An asparagine lies in the middle of a helical, largely acidic site on the target, a four helix bundle protein from Anaerolineales. The binder is a nanobody (VHH). Every structure and effect on binding described here is computed rather than measured.

Target sequence: MDKKAFQNRTKQLALRIIKLAEALPPGRTGDIIGRQIVRSATSVGANYRAACRAKSPADFLNKLKIVEEEADETLYWLELIVEAELLSETRLSEIISETNEIVAMTVAAIKTQKRKQK

Starting nanobody: QVQLVESGGGLVQAGGSLRLSCAASGATSKLKVMTWFRQAPGKEREFVAAVWLKSGTTTYLPSVKGRFTISRDNAKNTVYLQMSSLKPEDTAVYYCGGLRTVGRVSVGNVDYWGQGTQVTVSS

Predicted structure:
């Protein structure tokens, strides 16, 4: 996957999460979790875009680690949404799978970058 | 409580195919995700593929996407990894994993591991 394609893919994840947040049940829990997941999911794409504009190999690696952390946090919120029965597992399975793949791609990129900088 | 048994590993020439199986037994109703990881000599255990057992949704390591297919047979509590267009870099011990949660599929989140089955791809 090239960098431009991954930027678009992480942007689409953010857009899907924004739409998902609108489907959460109204109330304190839905509002709080909705804000948290939108923040983390939009940060995935924002930090990857910043990584593509990195000024050094070390800067690129650091920003990729942030991308992984934000994608991991997004998975945590999705897990909570399912376990708290705010939305069904079946409804969320595809976005959970996509977020897992984004994590896997980010981890692979981090490993590649670490090998180059050693 | 859950036991996972892999089978189907072996030696295969580059470009070849192999199908791995992972049979789950015990308290399998608690499993939500089944997954394959692999570990090449001198490397850390690496995610390969996962299937969400209720929905059938799948995810893959980018380097194997399009070459490997994970599938499930819920009636037999078994998952499969169909590997095609095999490359020498696919050589590893392949481990079946089971998760009780739907979150991140990572080594630290896998609740049950199989013993592993060796896959060797010769050039």
């Amino acid at each position: 996957m090239d960098k431009k394609a991954f930027q678009n893919r992480t942007k689409q994840l953010a857009l899907r999460i924004i739409k998902l947040a609108e489907a959460l049940p109204p109330g304190r829990t839905g509002d709080i979790i909705g804000r948290q997941i939108v923040r983390s999911a939009t940060s995935v794409g924002a930090n990857y875009r910043a990584a593509c504009r990195a000024k050094s190999p070390a800067d690129f690696l650091n920003k990729l680690k942030i991308v992984e952390e934000e994608a991991d946090e997004t998975l945590y919120w999705l897990e909570l949404i399912v376990e708290a029965e705010l939305l069904s597992e079946t409804r969320l399975s595809e976005i959970i799978s996509e977020t897992n793949e984004i994590v896997a791609m980010t981890v692979a990129a981090i490993k590649t970058q670490k090998r180059k900088q050693k | 409580q859950v036991q996972l048994v892999e089978s189907g590993g072996g030696l295969v020439q580059a470009g070849g195919s192999l199908r791995l199986s992972c049979a789950a037994s015990g308290a399998t109703s608690k499993l939500k995700v089944m997954t394959w990881f692999r570990q090449a000599p001198g490397k850390e255990r690496e995610f390969v593929a996962a299937v969400w057992l209720k929905s059938g949704t799948t995810t893959y390591l980018p380097s194997v996407k399009g070459r490997f297919t994970i599938s499930r047979d819920n009636a037999k509590n078994t998952v499969y990894l169909q590997m095609s267009s095999l490359k020498p870099e696919d050589t590893a011990v392949y481990y079946c994993g089971g998760l009780r949660t739907v979150g991140r599929v990572s080594v630290g989140n896998v609740d049950y591991w199989g013993q592993g089955t060796q896959v060797t791809v010769s050039s």

Numbering is sequential along each chain and follows no antibody scheme. Residues belong to the binder unless marked as the target's.

In the starting model, that asparagine, target N100, forms hydrogen bonds with the CDR3 backbone at G103 and V105. CDR2 lies along target S93 and S97, CDR1 reaches target E89, and framework residues meet target E101, A104 and M105. Each round applies substitutions to the running best, initially this design.

## Round 1: R104W and V105T

Together, R104W and V105T are predicted to weaken binding greatly. In the starting CDR3, R104 forms salt bridges with target E68 and D72 and rests against target L75 and V103, while V105 lies on target N100. The variant has no reliable pose. Tryptophan cannot replace the positive charge, a plausible cause, though the threonine may contribute.

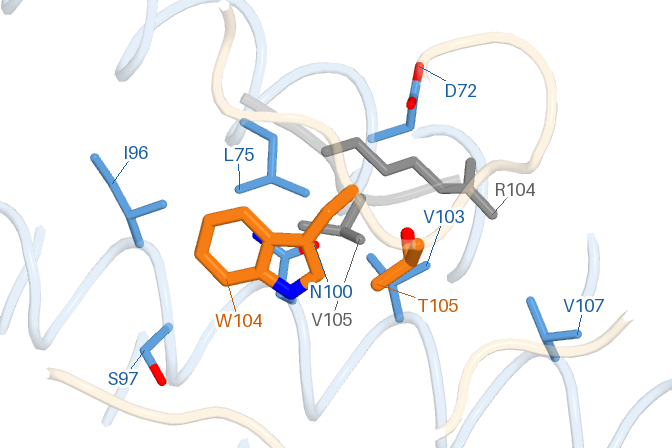
R104W and V105T on the earlier design's pose near target D72, L75 and N100, with old side chains gray, new ones orange and target residues blue. Each close-up shows one of several predicted models, with close polar atoms joined by dashes; the text counts only contacts that most of the models share.

## Round 2: V102F and R104V

With V102F and R104V, the design is far inferior by the score. V102 in CDR3 originally fits against target V82, E89 and I96. Phenylalanine may crowd that patch, and valine at 104 cannot form salt bridges, but the variant is not placed with enough confidence to confirm either explanation.

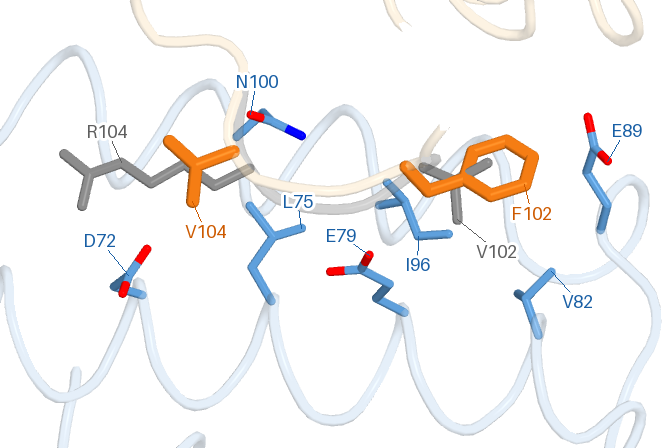
V102F and R104V with target D72, L75, V82, E89 and I96.

## Round 3: T58S and R104G

T58S and R104G make the nanobody much less likely to bind, by the model. No dependable complex emerges. T58 in CDR2 bonds to target S97 through its backbone, which serine could also do, so suspicion falls mainly on losing the arginine side chain with its charged and nonpolar contacts.

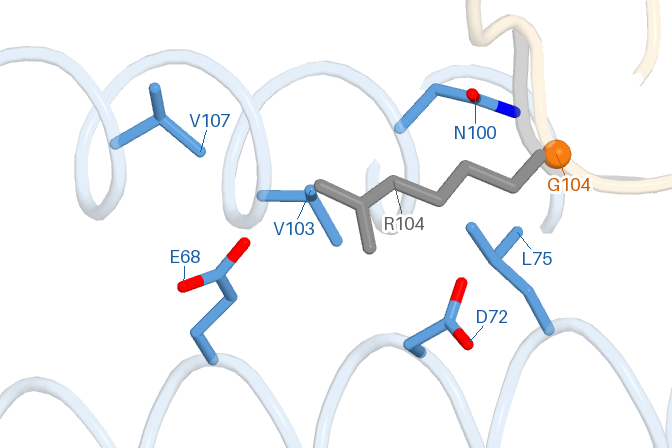
R104G with target E68, D72, L75 and V103.

## Round 4: T101I and V105D

The CDR3 pair T101I and V105D is predicted to weaken binding sharply. Beforehand, T101 only grazes target E79 and E83, and V105 covers target N100. The new pose is uncertain, but aspartate would bring negative charge to an already acidic surface and may be repelled.

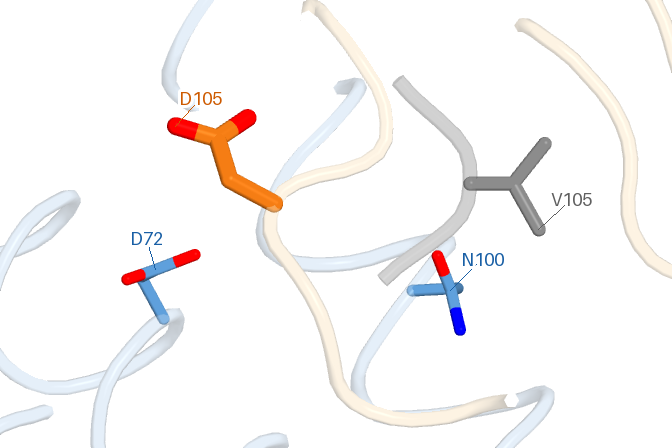
V105D on the earlier design's pose, with target D72 and N100.

## Round 5: K32S and K54E

By the score, K32S with K54E is far inferior to the running best. Both lysines originally meet target E89, K32 in CDR1 through a salt bridge and K54 in CDR2 through packing. The model finds no convincing arrangement, perhaps because two positive charges disappear and a negative one arrives beside that glutamate.

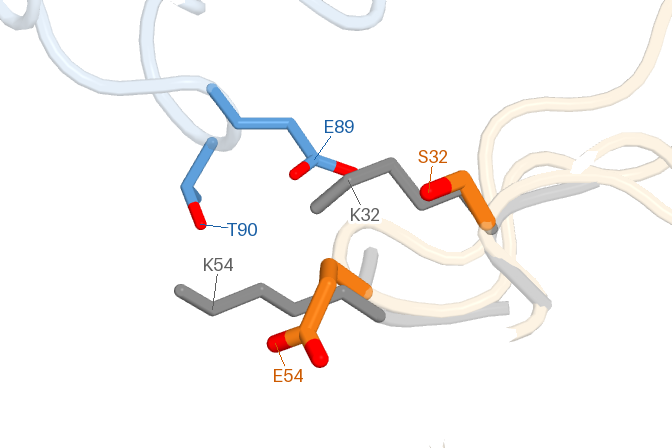
K32S and K54E on the earlier design's pose, with target E89 and T90.

## Round 6: K32G and G103Y

The model rates the K32G and G103Y variant much less likely to bind. Its placement is unresolved. Glycine at 32 cannot pair with target E89, and tyrosine adds a large ring where the G103 backbone bonds to target N100. The loop may need glycine's small size or flexibility there.

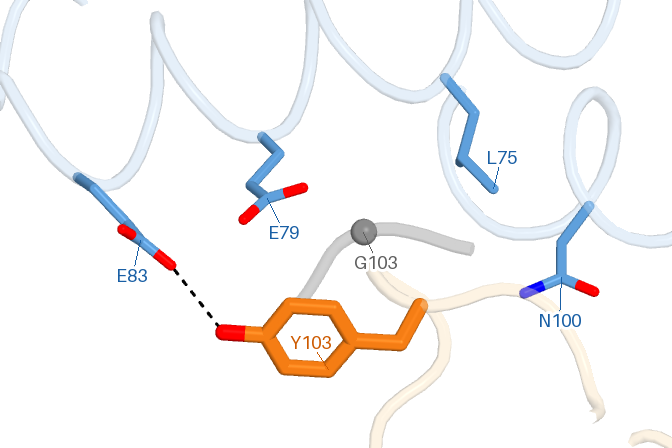
G103Y with target L75, E79, E83 and N100.

## Round 7: T57M and V105N

T57M with V105N is inferior by the score, so the starting design remains the running best. In CDR2, methionine still touches target S93, E94 and S97 but lacks threonine's hydrogen bond to the first of these, a possible cost. N105 preserves the contacts with target N100. Elsewhere, F47 leaves target A104, and W52 trades target S97 and N100 for S93.

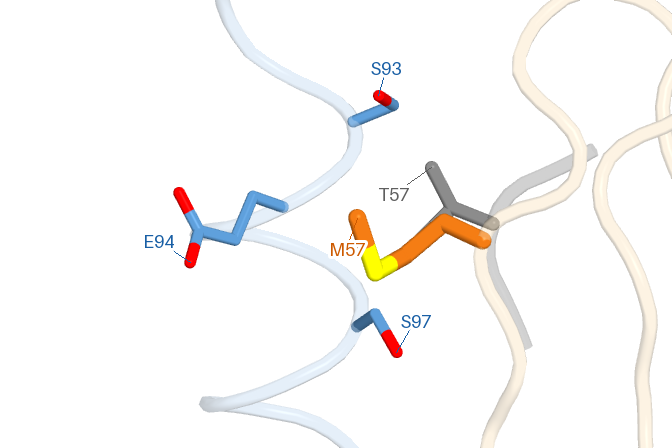
T57M with target S93, E94 and S97.

## Round 8: K32S and V105L

K32S and V105L are predicted to strengthen binding, and both are carried forward. S32 gives up the salt bridge and only brushes target E89, while L105 keeps the backbone bond and packing with target N100. Framework Y60 gains a backbone hydrogen bond to target E101, and F47 and W52 shift as in round 7. Leucine's larger nonpolar surface or the new bond may outweigh the lost salt bridge, but neither substitution can be credited alone.

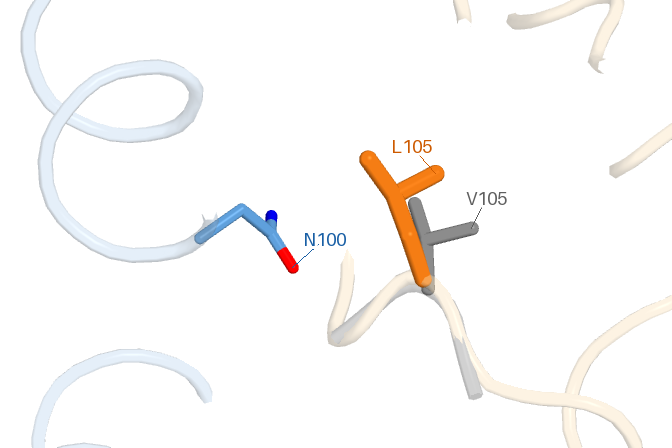
V105L beside target N100.

## Round 9: T58P and G103L

Adding T58P and G103L to the new running best gives a far inferior design by the score. Both original residues make backbone hydrogen bonds, T58 to target S97 and G103 to target N100. Proline removes an amide hydrogen and leucine adds bulk, so either could disturb those bonds, though the variant yields no trustworthy pose.

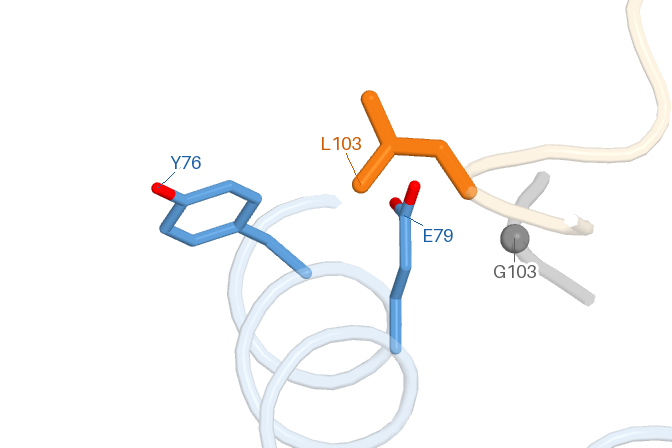
G103L on the earlier design's pose, with target Y76 and E79.

## Round 10: S55H and R104M

S55H and R104M are predicted to weaken binding substantially. In CDR2, H55 exchanges serine's hydrogen bond to target S93 for one to target E89, and also touches target T90. M104 retains arginine's packing but forms no salt bridges, suggesting that shape alone is insufficient here. T57 also loses a hydrogen bond to target E94, and V102 loses contact with target V82 and E89.

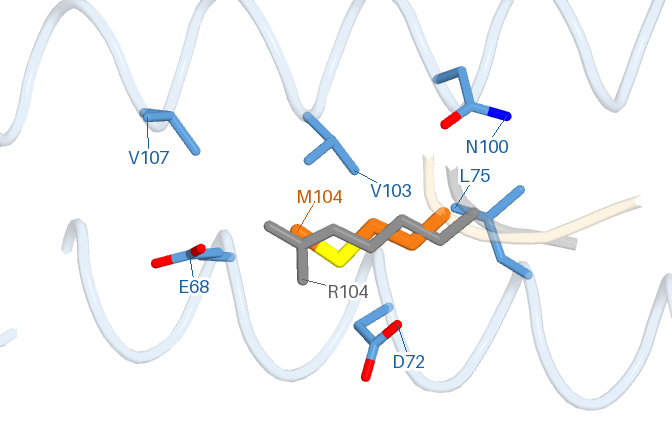
R104M with target E68, D72, L75 and V103.

## Round 11: S55N and L105S

With S55N and L105S, the nanobody is far less likely to bind, by the model. No clear binding mode is found. Serine at 105 offers little of the surface that leucine lays against target N100, and the longer asparagine may not reproduce the bond from S55 to target S93.

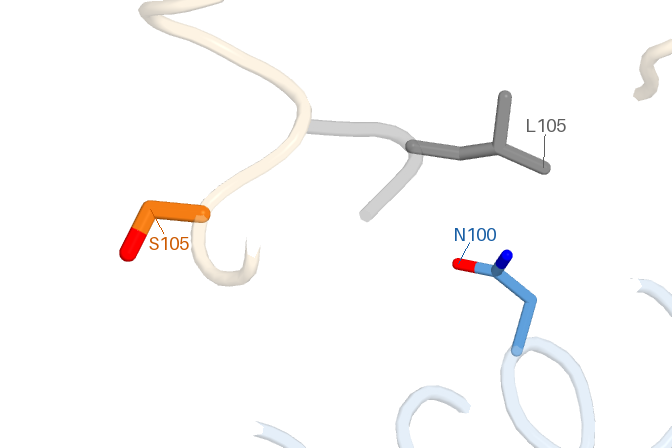
L105S on the earlier design's pose, beside target N100.

## Round 12: T57V and R104Q

The T57V and R104Q variant is greatly inferior by the score. V57 still sits against target S93 and E94 but has no hydroxyl to bond with them. Q104 forms a hydrogen bond to target D72 and a backbone bond to target E79, and W52 regains target S97. These gains apparently cannot offset the missing hydroxyl and salt bridges.

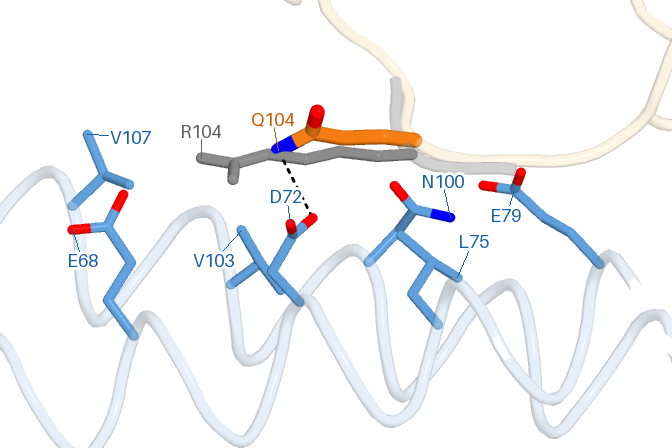
R104Q with target E68, D72, L75 and E79.

## Round 13: T58H and T101Y

T58H and T101Y are predicted to weaken binding markedly. Yet H58 keeps the backbone bond to target S97, and Y101 rests on target E83, as threonine does in the running best. Hydrogen bonds from T57 to target E94 and from Y60 to target E101 disappear, hinting at a shifted fit, but the local contacts do not explain so large a decline.

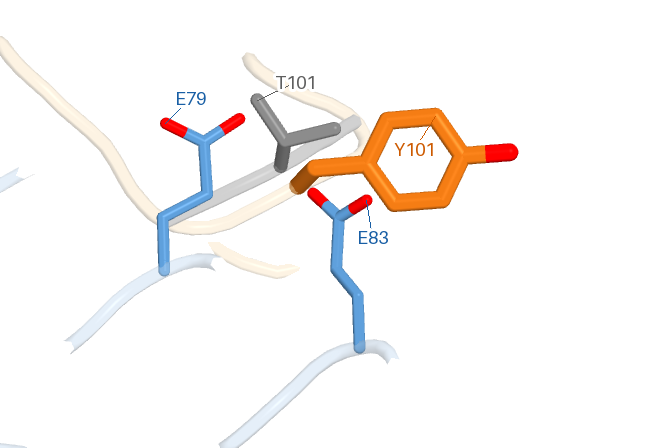
T101Y with target E79 and E83.

## Round 14: S55D and T57A

By the model, S55D and T57A leave the design much less likely to bind. They remove the CDR2 hydroxyls that bond to target S93 and E94, and aspartate adds negative charge near target glutamates. Either effect could matter, and there is no reliable structure to distinguish them.

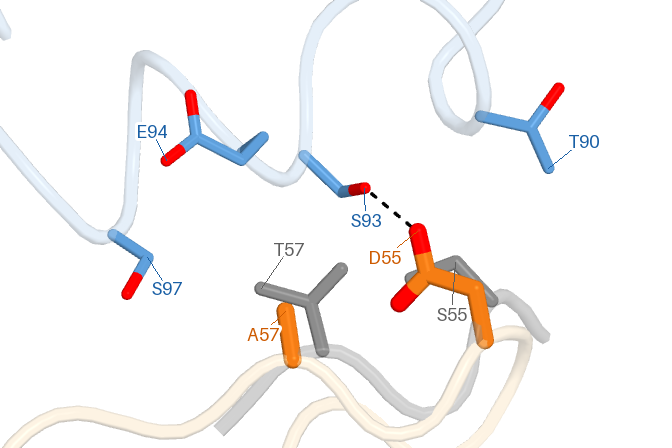
S55D and T57A with target T90, S93, E94 and S97.

## Round 15: W52L and G108D

W52L with G108D is superior by the score, and both substitutions join the running best. In CDR2, W52 touches target S93 and I96, whereas leucine keeps only the former. Position 108 in CDR3 has no lasting target contact before or after. The contacts do not explain the gain, which might reflect relieved crowding or a change in loop conformation.

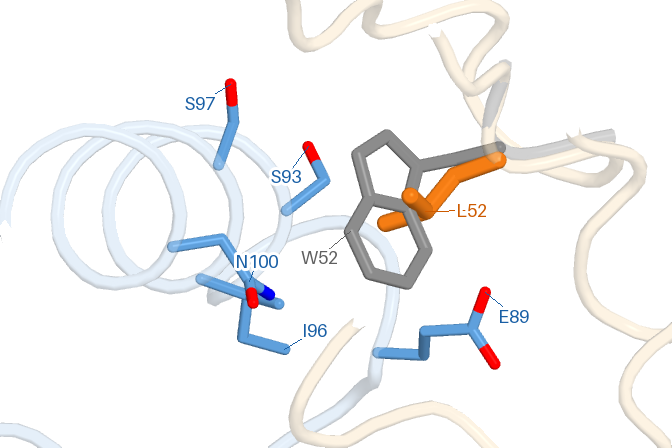
W52L with target S93, I96, S97 and N100.

## Round 16: K54Y and T57V

K54Y and T57V are predicted to weaken binding considerably. Y54 scarcely reaches target E89, against which the lysine rests. V57 again preserves packing while losing the hydrogen bonds to target S93 and E94. The echo of round 12 suggests that the threonine hydroxyl matters, although T57V is never tested alone.

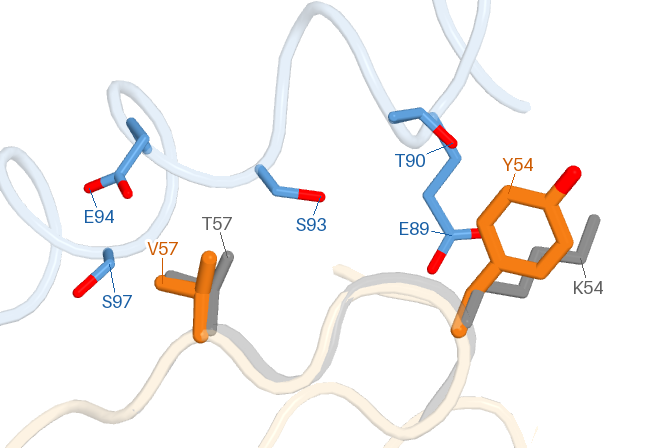
K54Y and T57V with target E89, S93 and E94.

## Round 17: L52G and K54G

L52G and K54G leave predicted binding about the same and are not retained. Neither glycine keeps a steady hold on the target, and S55 loses its bond to target S93, while R104 gains a backbone bond to target E79. These CDR2 contacts may contribute little, or the new bond may compensate.

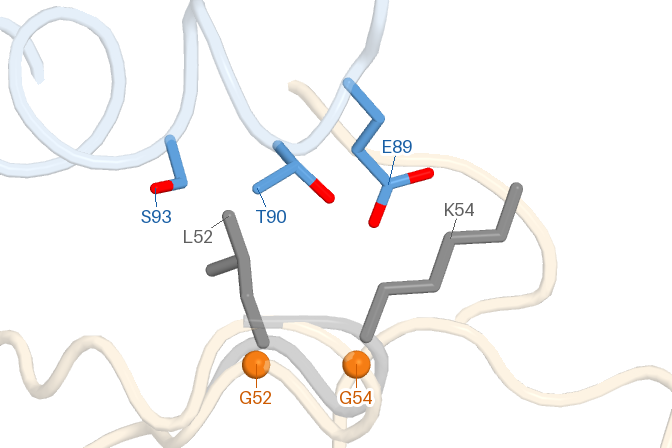
L52G and K54G with target E89, T90 and S93.

## Round 18: L52Q and S55V

L52Q with S55V is roughly level by the score, and the running best stands. Q52 stays against target S93 and adds a hydrogen bond to its backbone. V55 replaces serine's hydrogen bond with packing against target T90 and S93. R104 gains packing with target D72 as T57 loses its bond to target E94, so gains and losses may cancel.

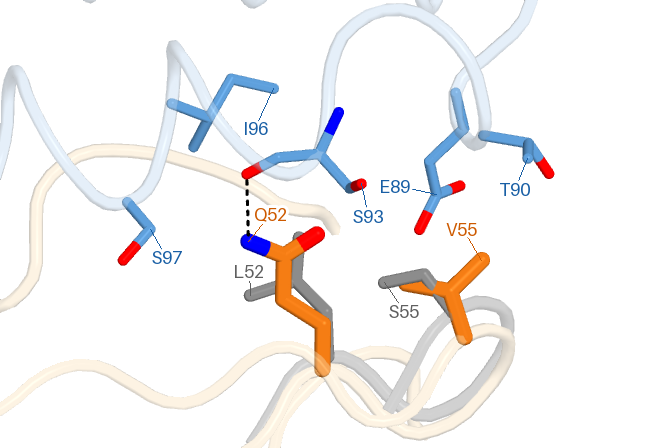
L52Q and S55V with target T90, S93 and I96.

## The final design

The overall best is the round 15 design, carrying K32S, W52L, V105L and G108D. It is far superior to the start by the score, and its interface is predicted with confidence.

Final nanobody: QVQLVESGGGLVQAGGSLRLSCAASGATSKLSVMTWFRQAPGKEREFVAAVLLKSGTTTYLPSVKGRFTISRDNAKNTVYLQMSSLKPEDTAVYYCGGLRTVGRLSVDNVDYWGQGTQVTVSS

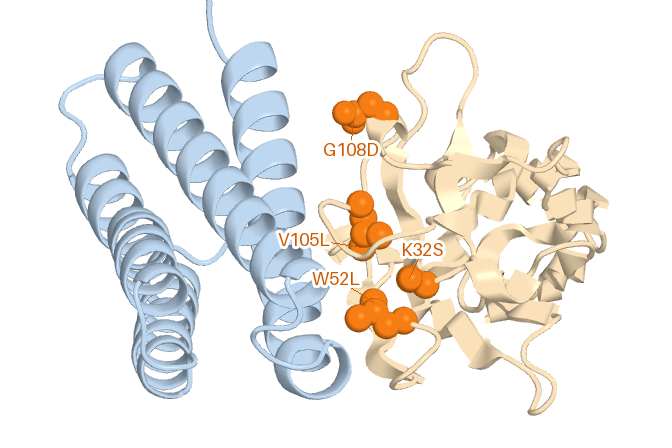
The final complex, with the target pale blue, the binder pale orange and side chains that differ from the start as orange spheres.

## What this target wants from a binder

Because substitutions come in pairs, preferences at single positions are inferences. In CDR3, the predictions favor arginine at 104, whose charge pairs with target E68 and D72 while its side chain covers target L75 and V103. Every variant replacing it fares far worse. They also favor glycine at 103 and a nonpolar residue such as leucine at 105, both bonding through their backbones to target N100, with V102 against target V82 and I96.

In CDR2, the predictions favor threonine at 57 for its hydroxyl, particularly the bond to target S93. T58 and T59 hold target S97, and framework Y60, P62 and K65 extend the interface over target E101, A104 and M105, though of these only position 58 is varied. Position 52 accepts several residues smaller than tryptophan, position 55 can take valine, and the lysines at 32 and 54 can each be dispensable.

The predictions disfavor removing the charge at 104, adding bulk at 101 to 103, placing polar residues at 105, replacing the threonines at 57 or 58, and turning acidic side chains toward this acidic surface from 54, 55 or 105.